The starting design was a 91-residue minibinder that sat against its target, a eukaryotic AP complex sigma subunit, by way of two helices and a C-terminal tail containing a short strand. All structures and binding effects described here were inferred by computation rather than observed.

Target sequence: MIDAVLVMNTQGKPRLAKFYKSLSPVKQQEIVRKVYTGLSSRAEHFCNFVEADEIFGAGTKLVYKHFATLYFVFVIDSGESELGILDLIQVFVETLDSIFKNVCELDIVFNFNKVNTVLDEIVMGGQVVETNSTEIVKSVQEIFK

Starting binder sequence: SSEVVAALERLIDRIADILERRVRAILRENGIDSSQIDEIVKQLLKVFRNDALERNEELTEEELLDELEQMVYRFFEIRDDDYFIYINSNQ

The two are predicted to dock like this:
């Protein structure tokens, strides 16, 4: 299961934060801060997989990718493949890139509803429901006709 | 149409320096740190250009400048909005 998806800039400002568990707003903000602290100290060549036990709970992991000025972060449990989620991050970024033509941070800021809709086409209730970027683009374009 | 898009693209390219100077001036007037201005200008102009071309409308230089200015002031209104930061997943 995917527990959360975060998109944040290199200064720790979240641009998207979606939790697939019911958490208080205070807890959500604490998690965002702890994720950034854990990622911001890592060199660019470090492994994209981080234990998240102290951030999100026992047996959880972070899978992330740094793209331009953004971190794309998935918090997962033991039911998800780390490498599979790394591929899913690529699908998410490729889909955004197709929609926004070389996606950047401000595309997300100005178009948060469309970005959230892209995410909903990929992940529903913490479950992966689509991995084909072409199908995701078609679905989102139909919704935003 | 492709002709409208091509004409608009040529106009935007012709006035690119004016568009950049206007964005930069607004950012400076509103206290954006000098170390961040270049990157924010780049992203704002990129978003603006793509949005303008996708609307497929004939626009004058004055109309483009007005729309750019509106977009920059909207950026200041929404960039720190908590609504965009925390989305509850119960949907």
């Amino acid at each position: 299961m995917i527990d959360a998806v975060l998109v944040m800039n290199t200064q720790g400002k979240p641009r998207l934060a979606k939790f697939y568990k019911s958490l208080s707003p205070v807890k959500q903000q604490e998690i965002v801060r702890k994720v950034y602290t854990g990622l911001s100290s890592r060199a660019e060549h470090f492994c994209n997989f981080v234990e998240a036990d102290e951030i999100f709970g026992a047996g959880t992991k972070l899978v992330y990718k740094h793209f331009a000025t953004l971190y794309f972060v998935f918090v997962i449990d033991s039911g998800e493949s780390e490498l599979g989620i790394l591929d899913l991050i690529q699908v998410f970024v490729e889909t955004l890139d197709s929609i926004f033509k070389n996606v950047c941070e401000l595309d997300i800021v100005f178009n948060f509803n469309k970005v959230n809709t892209v995410l909903d086409e990929i992940v529903m209730g913490g479950q992966v429901v689509e991995t084909n970027s072409t199908e995701i683009v078609k679905s989102v374009q139909e919704i935003f006709k | 149409s492709s002709e409208v898009v091509a004409a608009l693209e040529r106009l935007i390219d012709r006035i690119a320096d004016i568009l950049e100077r206007r964005v930069r001036a607004i950012l400076r007037e509103n206290g954006i740190d000098s170390s961040q201005i270049d990157e924010i200008v780049k992203q704002l102009l990129k978003v603006f250009r793509n949005d303008a071309l996708e609307r497929n409308e004939e626009l004058t230089e004055e109309e483009l400048l007005d729309e750019l200015e509106q977009m920059v002031y909207r950026f200041f209104e929404i960039r720190d909005d908590d609504y965009f930061i925390y989305i509850n997943s119960n949907q």

Binder helices 2 and 3 gathered L44, V47, M71, R74, F75 and I78 around a hydrophobic patch formed by the target's L106, V109 and F110. Alongside, the binder's Q43, K46 and N50 hydrogen-bonded to the target backbone, and K46 paired with target D107. The tail ran past target P14, K18 and F19. Each design was made from the best one so far, called the template, and judged against it.

Our calculations indicated that D51L+Y83D strongly disfavored complex formation. Neither binder position had held a steady contact, and afterward only L51 brushed the target, at F110 and N111. Elsewhere, binder Q43 and R79 lost their hydrogen bonds to target L106 and R15, and binder I78 came away from target F110. The new leucine may have disturbed the seating of the helices, though its effect was not isolated.

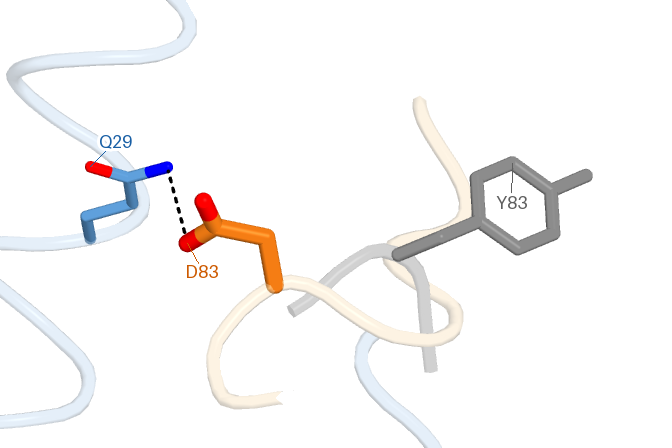
Y83D near target Q29, with the old binder laid onto the new pose, the old side chain in gray, the new one in orange and the target residue in blue. Dashes in these pictures mark polar contacts in a single prediction; the discussion ignores those that don't recur across predictions.

If Y83S+I85E was introduced, binding was predicted to weaken. Binder position 83 remained out of contact, while the glutamate gave up the nonpolar contact that I85 had made with target P14. Binder F84 moved from target F112 to P14, N88 gained a hydrogen bond to target Q28, and R79 lost its bond to target R15. The rearranged tail apparently did not make up for what it had lost.

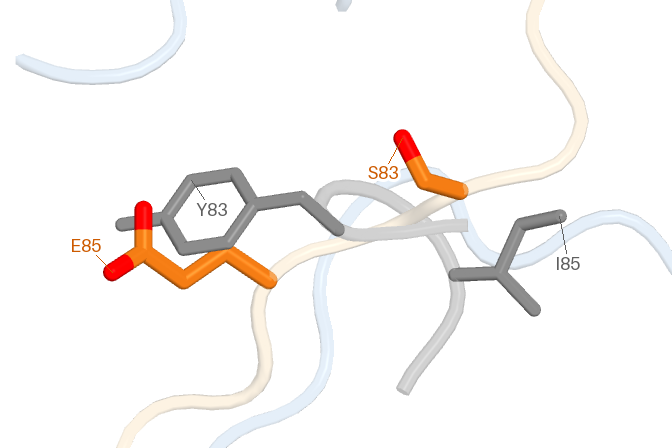
Y83S+I85E, with the old binder laid onto the new pose and no target residue near enough to draw.

The Y86Q+I87W design, set against the template, was modelled as a roughly equivalent binder. Glutamine lost the tyrosine's contacts with target Q28 and Q29. Whereas I87 had nestled against target K18, F112 and N116, tryptophan only skimmed K18, F19, K21 and S22. Binder S89 also let go of target F19 and Y20, while binder Y83 settled on target R15, perhaps in compensation. The replacements were not kept.

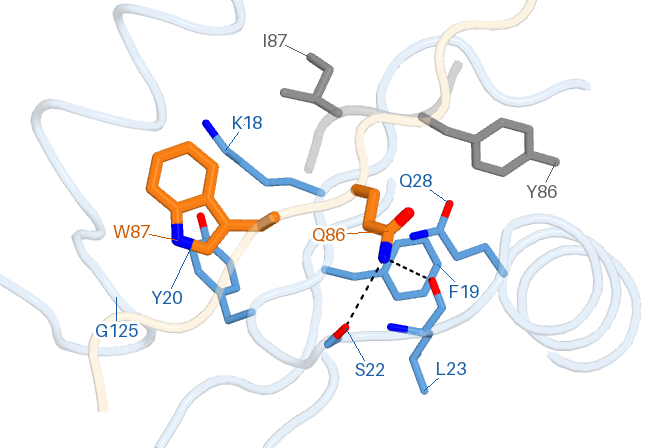
Y86Q+I87W near target K18, F19, Y20, S22 and Q28, with the old binder laid onto the new pose.

Q43H+R79N+I85F+Q91H greatly weakened predicted binding, and the binder could no longer be placed reliably. In the template, Q43 had rested on target C104 and L106 and hydrogen-bonded to the L106 backbone. R79 had bonded to target R15, I85 had lain on target P14, and Q91 had only grazed target M124. A histidine ring might not reproduce the reach of the glutamine amide, but any of the replacements could have contributed.

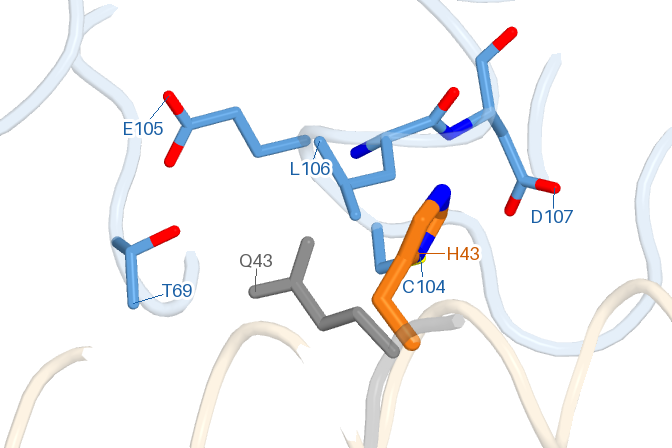
Q43H laid onto the template's pose, near target T69, C104, E105, L106 and D107.

The calculations indicated that V47D+F75W+I78F+I85V heavily disfavored the complex, leaving no dependable pose. V47 had lain against target L106 and D107, so aspartate would have brought negative charge beside both a hydrocarbon side chain and another acid. F75 and I78 had covered the target's hydrophobic patch, where larger side chains may not have fitted, and valine shortened the residue facing target P14.

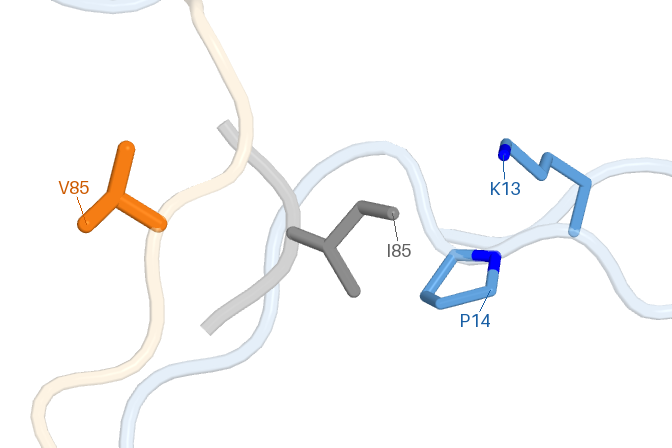
I85V laid onto the template's pose, near target K13 and P14.

With R74E+D80T in the binder, binding was expected to fall sharply. Glutamate still leaned on target F110, as arginine had. Threonine lost the aspartate's glancing contact with target K13, and the backbone hydrogen bond from binder R79 to target R15 disappeared. Removing an acid near these basic target residues may have been costly, but such modest contact changes did not explain the size of the drop.

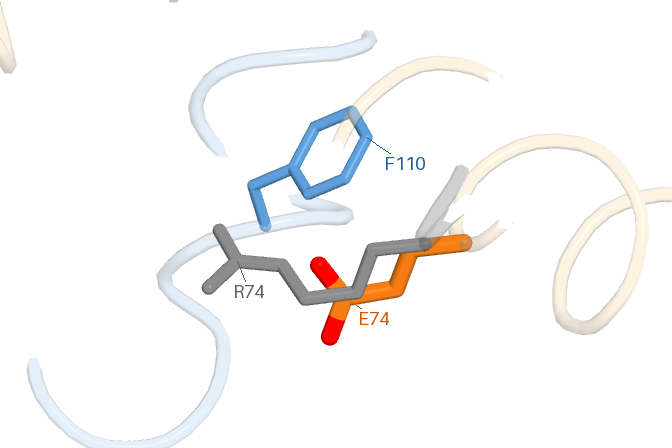
R74E beside target F110.

Compared with the template, the E39R+L44M+R74Y+Y86F design was a far weaker predicted binder, with no trustworthy placement. E39 had scarcely reached target T69, but L44 had pressed on target L106 and F110, R74 on F110, and Y86 on target Q28 and Q29. Reshaping two neighbors of F110 at once plausibly spoiled the fit, even though methionine and tyrosine both offer nonpolar surface.

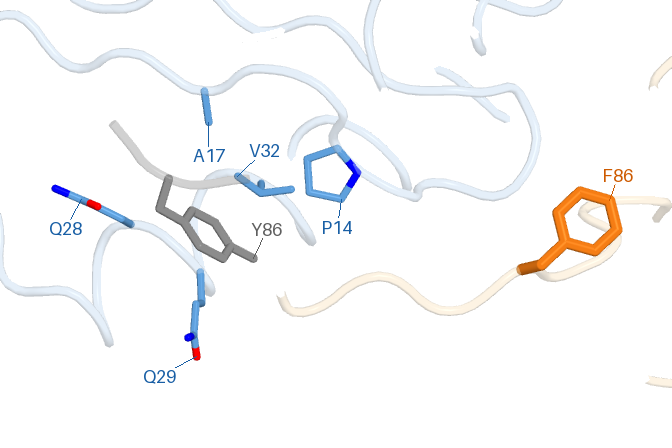
Y86F laid onto the template's pose, near target P14, A17, Q28, Q29 and V32.

I85E+S89R left computed binding essentially unchanged and was not retained. Neither new side chain held a steady contact, so position 85 lost target P14, and position 89 lost target Y20 and its backbone pairing with F19. The pose shifted, bringing binder Y83 onto target R15 and L16 and moving binder F84 from target F112 to Q28. Binder R79 again lost its hydrogen bond, which suggested that the bond was dispensable and that the tail could lie in more than one way.

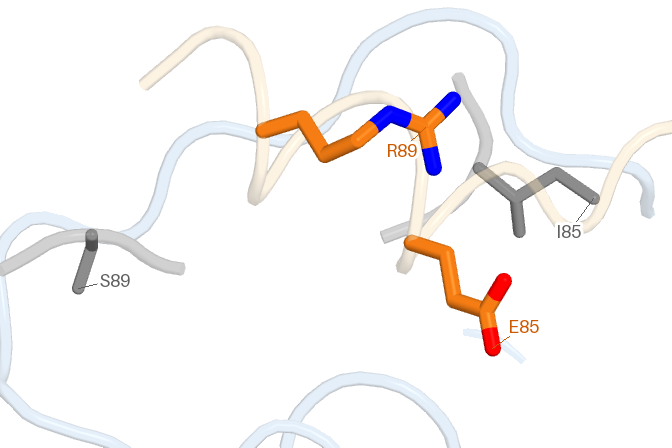
I85E+S89R, with the old binder laid onto the new pose and no target residue within drawing range.

By our calculations, R74A+F84P+I85R+Y86I disfavored complex formation, despite a better-connected tail. R85 kept target P14, added R15 and F112, and hydrogen-bonded to the backbones of A17 and V109. I86 lay on target A17, F19 and Q28, and binder D82 and N88 also gained contacts. However, A74 and P84 hardly reached target F110 and F112, on which their predecessors had rested. Uncovering those rings, or constraining the loop with proline, may have outweighed the gains.

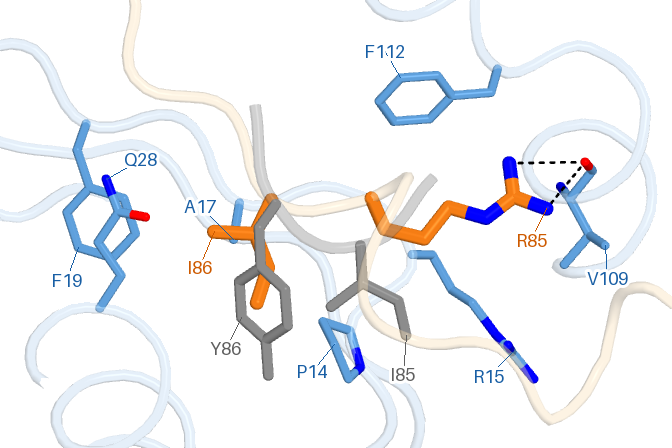
I85R+Y86I among target P14, R15, A17, F19, Q28, V109 and F112.

If the binder carried Q43R+F84I, its binding was predicted to weaken severely. No reliable pose emerged. Arginine, longer than glutamine and charged, may have been unable to take its place against target C104 and L106, although the loss of the binder's aromatic ring beside target F112 could also have mattered.

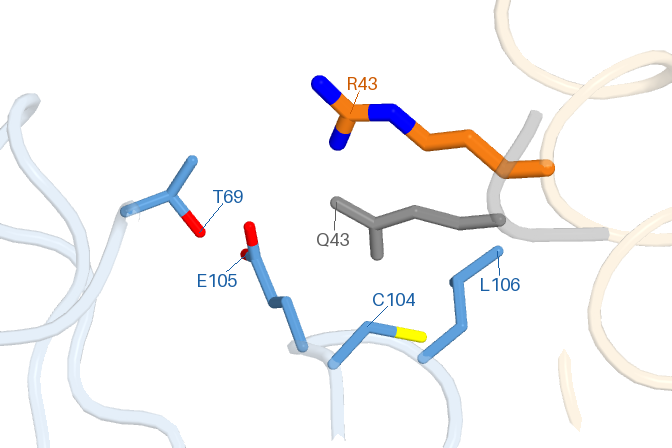
Q43R near target T69, C104, E105 and L106.

The E39Q+Q43R+L44A+N88L design was computed to be a much weaker binder than the template and had no well-defined position on the target. E39 and N88 had been marginal, just reaching target T69 and F19, whereas Q43 and L44 had both held target L106. Changing the glutamine while trimming the leucine to a methyl group seemed the likelier source of the damage.

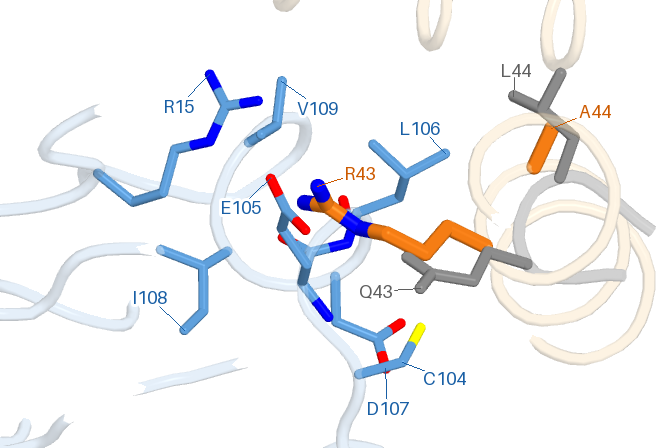
Q43R+L44A laid onto the template's pose, near target R15, C104, L106, D107 and V109.

I40L+F75L+Y83D+F84Q strengthened predicted binding, and this design became the template. L75 kept the phenylalanine's contacts with target L106 and F110, L40 stayed at the fringe of L106, and D83 had no steady partner. Q84 only grazed target F112, against which F84 had lain. Binder I85 gained contact with target R15 as R79 lost its hydrogen bond there. Leucine may have fitted the patch more comfortably than a rigid ring, but the contacts did not single out a cause.

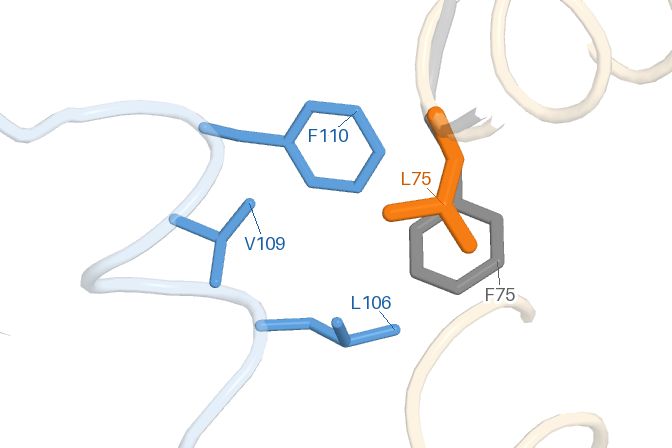
F75L against target L106, V109 and F110.

Our calculations indicated that E69D+R79E favored complex formation, and both replacements were carried into the template. Binder position 69 made no steady contact before or after. R79 had by then no steady partner either, whereas E79 formed salt bridges with target K13 and R15. Binder D82 also paired with K13 and I85 reached target F112, though K46 no longer lay against target N102. The charge reversal was the probable cause, since it put an acid beside a basic part of the target.

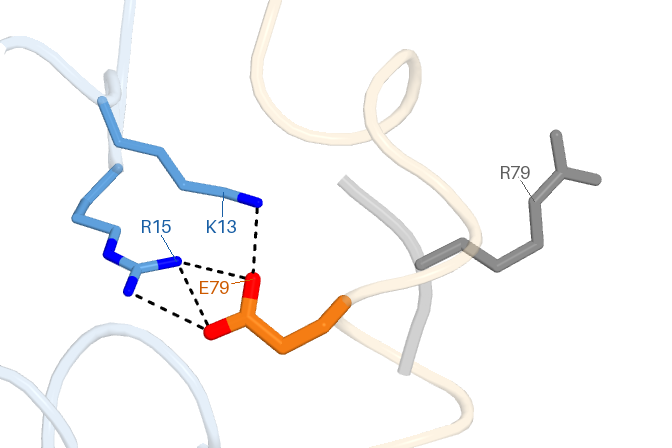
R79E beside target K13 and R15.

When E29R+R74E was introduced, binding was expected to stay about the same, and the template stood. Binder position 29 remained out of contact, and E74 rested on target F110 as arginine had. That contact probably relied on the methylene groups common to both side chains. By inference, the earlier result with R74E+D80T owed more to D80T or to the different template than to R74E alone.

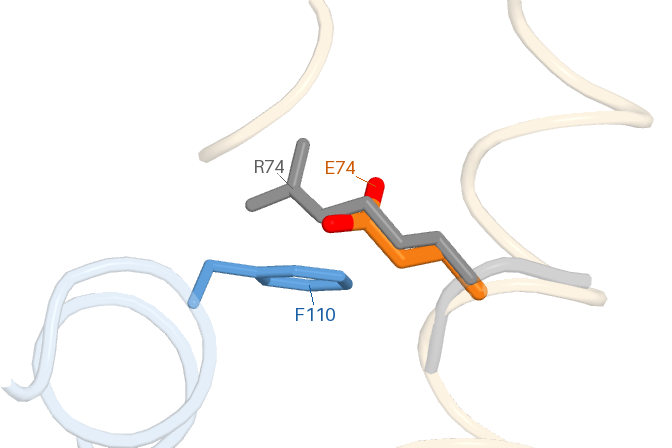
R74E next to target F110.

Set against the template, the I37V+Q43K design was predicted to be a far weaker binder, and its placement was uncertain. I37 had made no steady target contact, and valine was a conservative replacement. Suspicion therefore fell on lysine, whose charged amine was probably a poor substitute for the glutamine amide at the backbone of target L106.

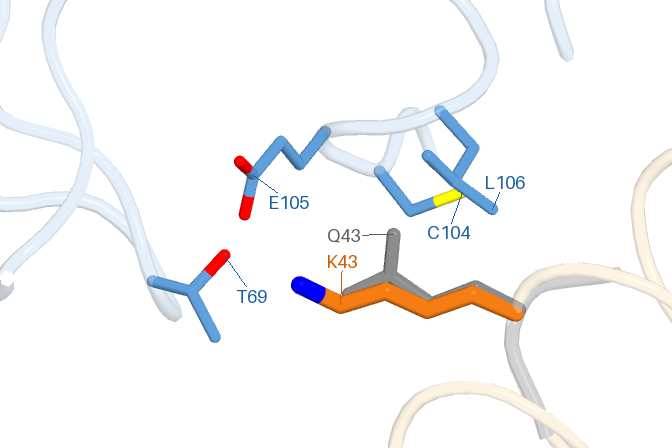
Q43K laid onto the template's pose, near target T69, C104, E105 and L106.

L44Q+K46R+E79A+N90E greatly weakened modelled binding and yielded no credible pose. Glutamine put a polar group where leucine had met target L106 and F110, and alanine removed the acid paired with target K13 and R15. Arginine kept the charge of K46 but perhaps not its fit to target D107 and the backbone of F100, K101 and N102. N90 had lain against target K21 and S22. The individual effects could not be separated.

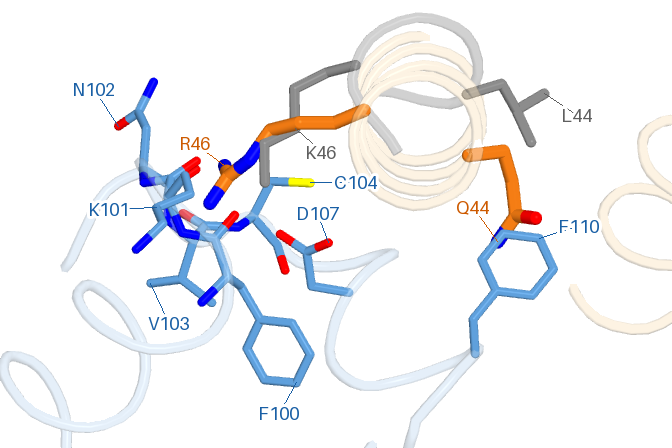
L44Q+K46R laid onto the template's pose, near target F100, K101, N102, C104, D107 and F110.

The best design overall thus carried I40L+E69D+F75L+R79E+Y83D+F84Q. It was predicted to bind far better than the starting design, and its interface was modelled with confidence.

Final binder sequence: SSEVVAALERLIDRIADILERRVRAILRENGIDSSQIDELVKQLLKVFRNDALERNEELTEEELLDELDQMVYRLFEIEDDDDQIYINSNQ

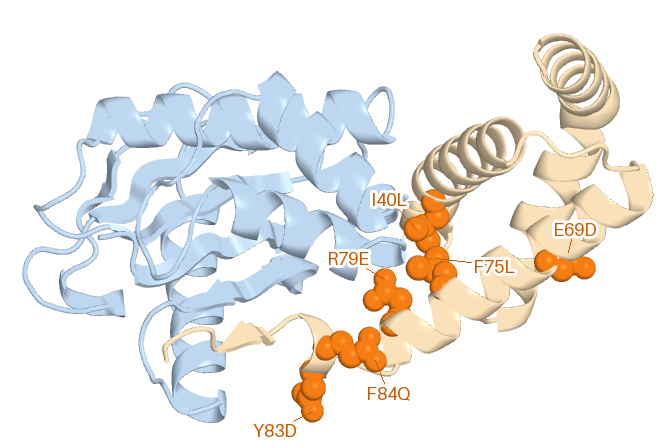
The whole final complex, with the target in pale blue, the binder in pale orange and the side chains that differ from the start as orange spheres.

The predictions favored a binder that covered target L106, V109 and F110 with moderately sized nonpolar side chains: L44, V47, M71, L75 and I78, helped by the hydrocarbon stem of residue 74. Next to these they favored glutamine at 43 and asparagine at 50 to bond to the target backbone, and lysine at 46 to do the same while pairing with target D107. They also favored acids at binder positions 79 and 82, facing target K13 and R15. In the tail, I85, I87 and S89 paired backbone to backbone with target A17 and F19, while the side chains of I85, Y86 and I87 covered the surrounding surface, although this segment tolerated some replacements.

The predictions argued against histidine or a basic residue at binder position 43, against replacing L44, and against adding charge or larger rings at 47, 75 and 78, with the caution that each of these changes came in company with others. They gave no assurance that extra tail contacts would repay a looser hold on the target's hydrophobic patch.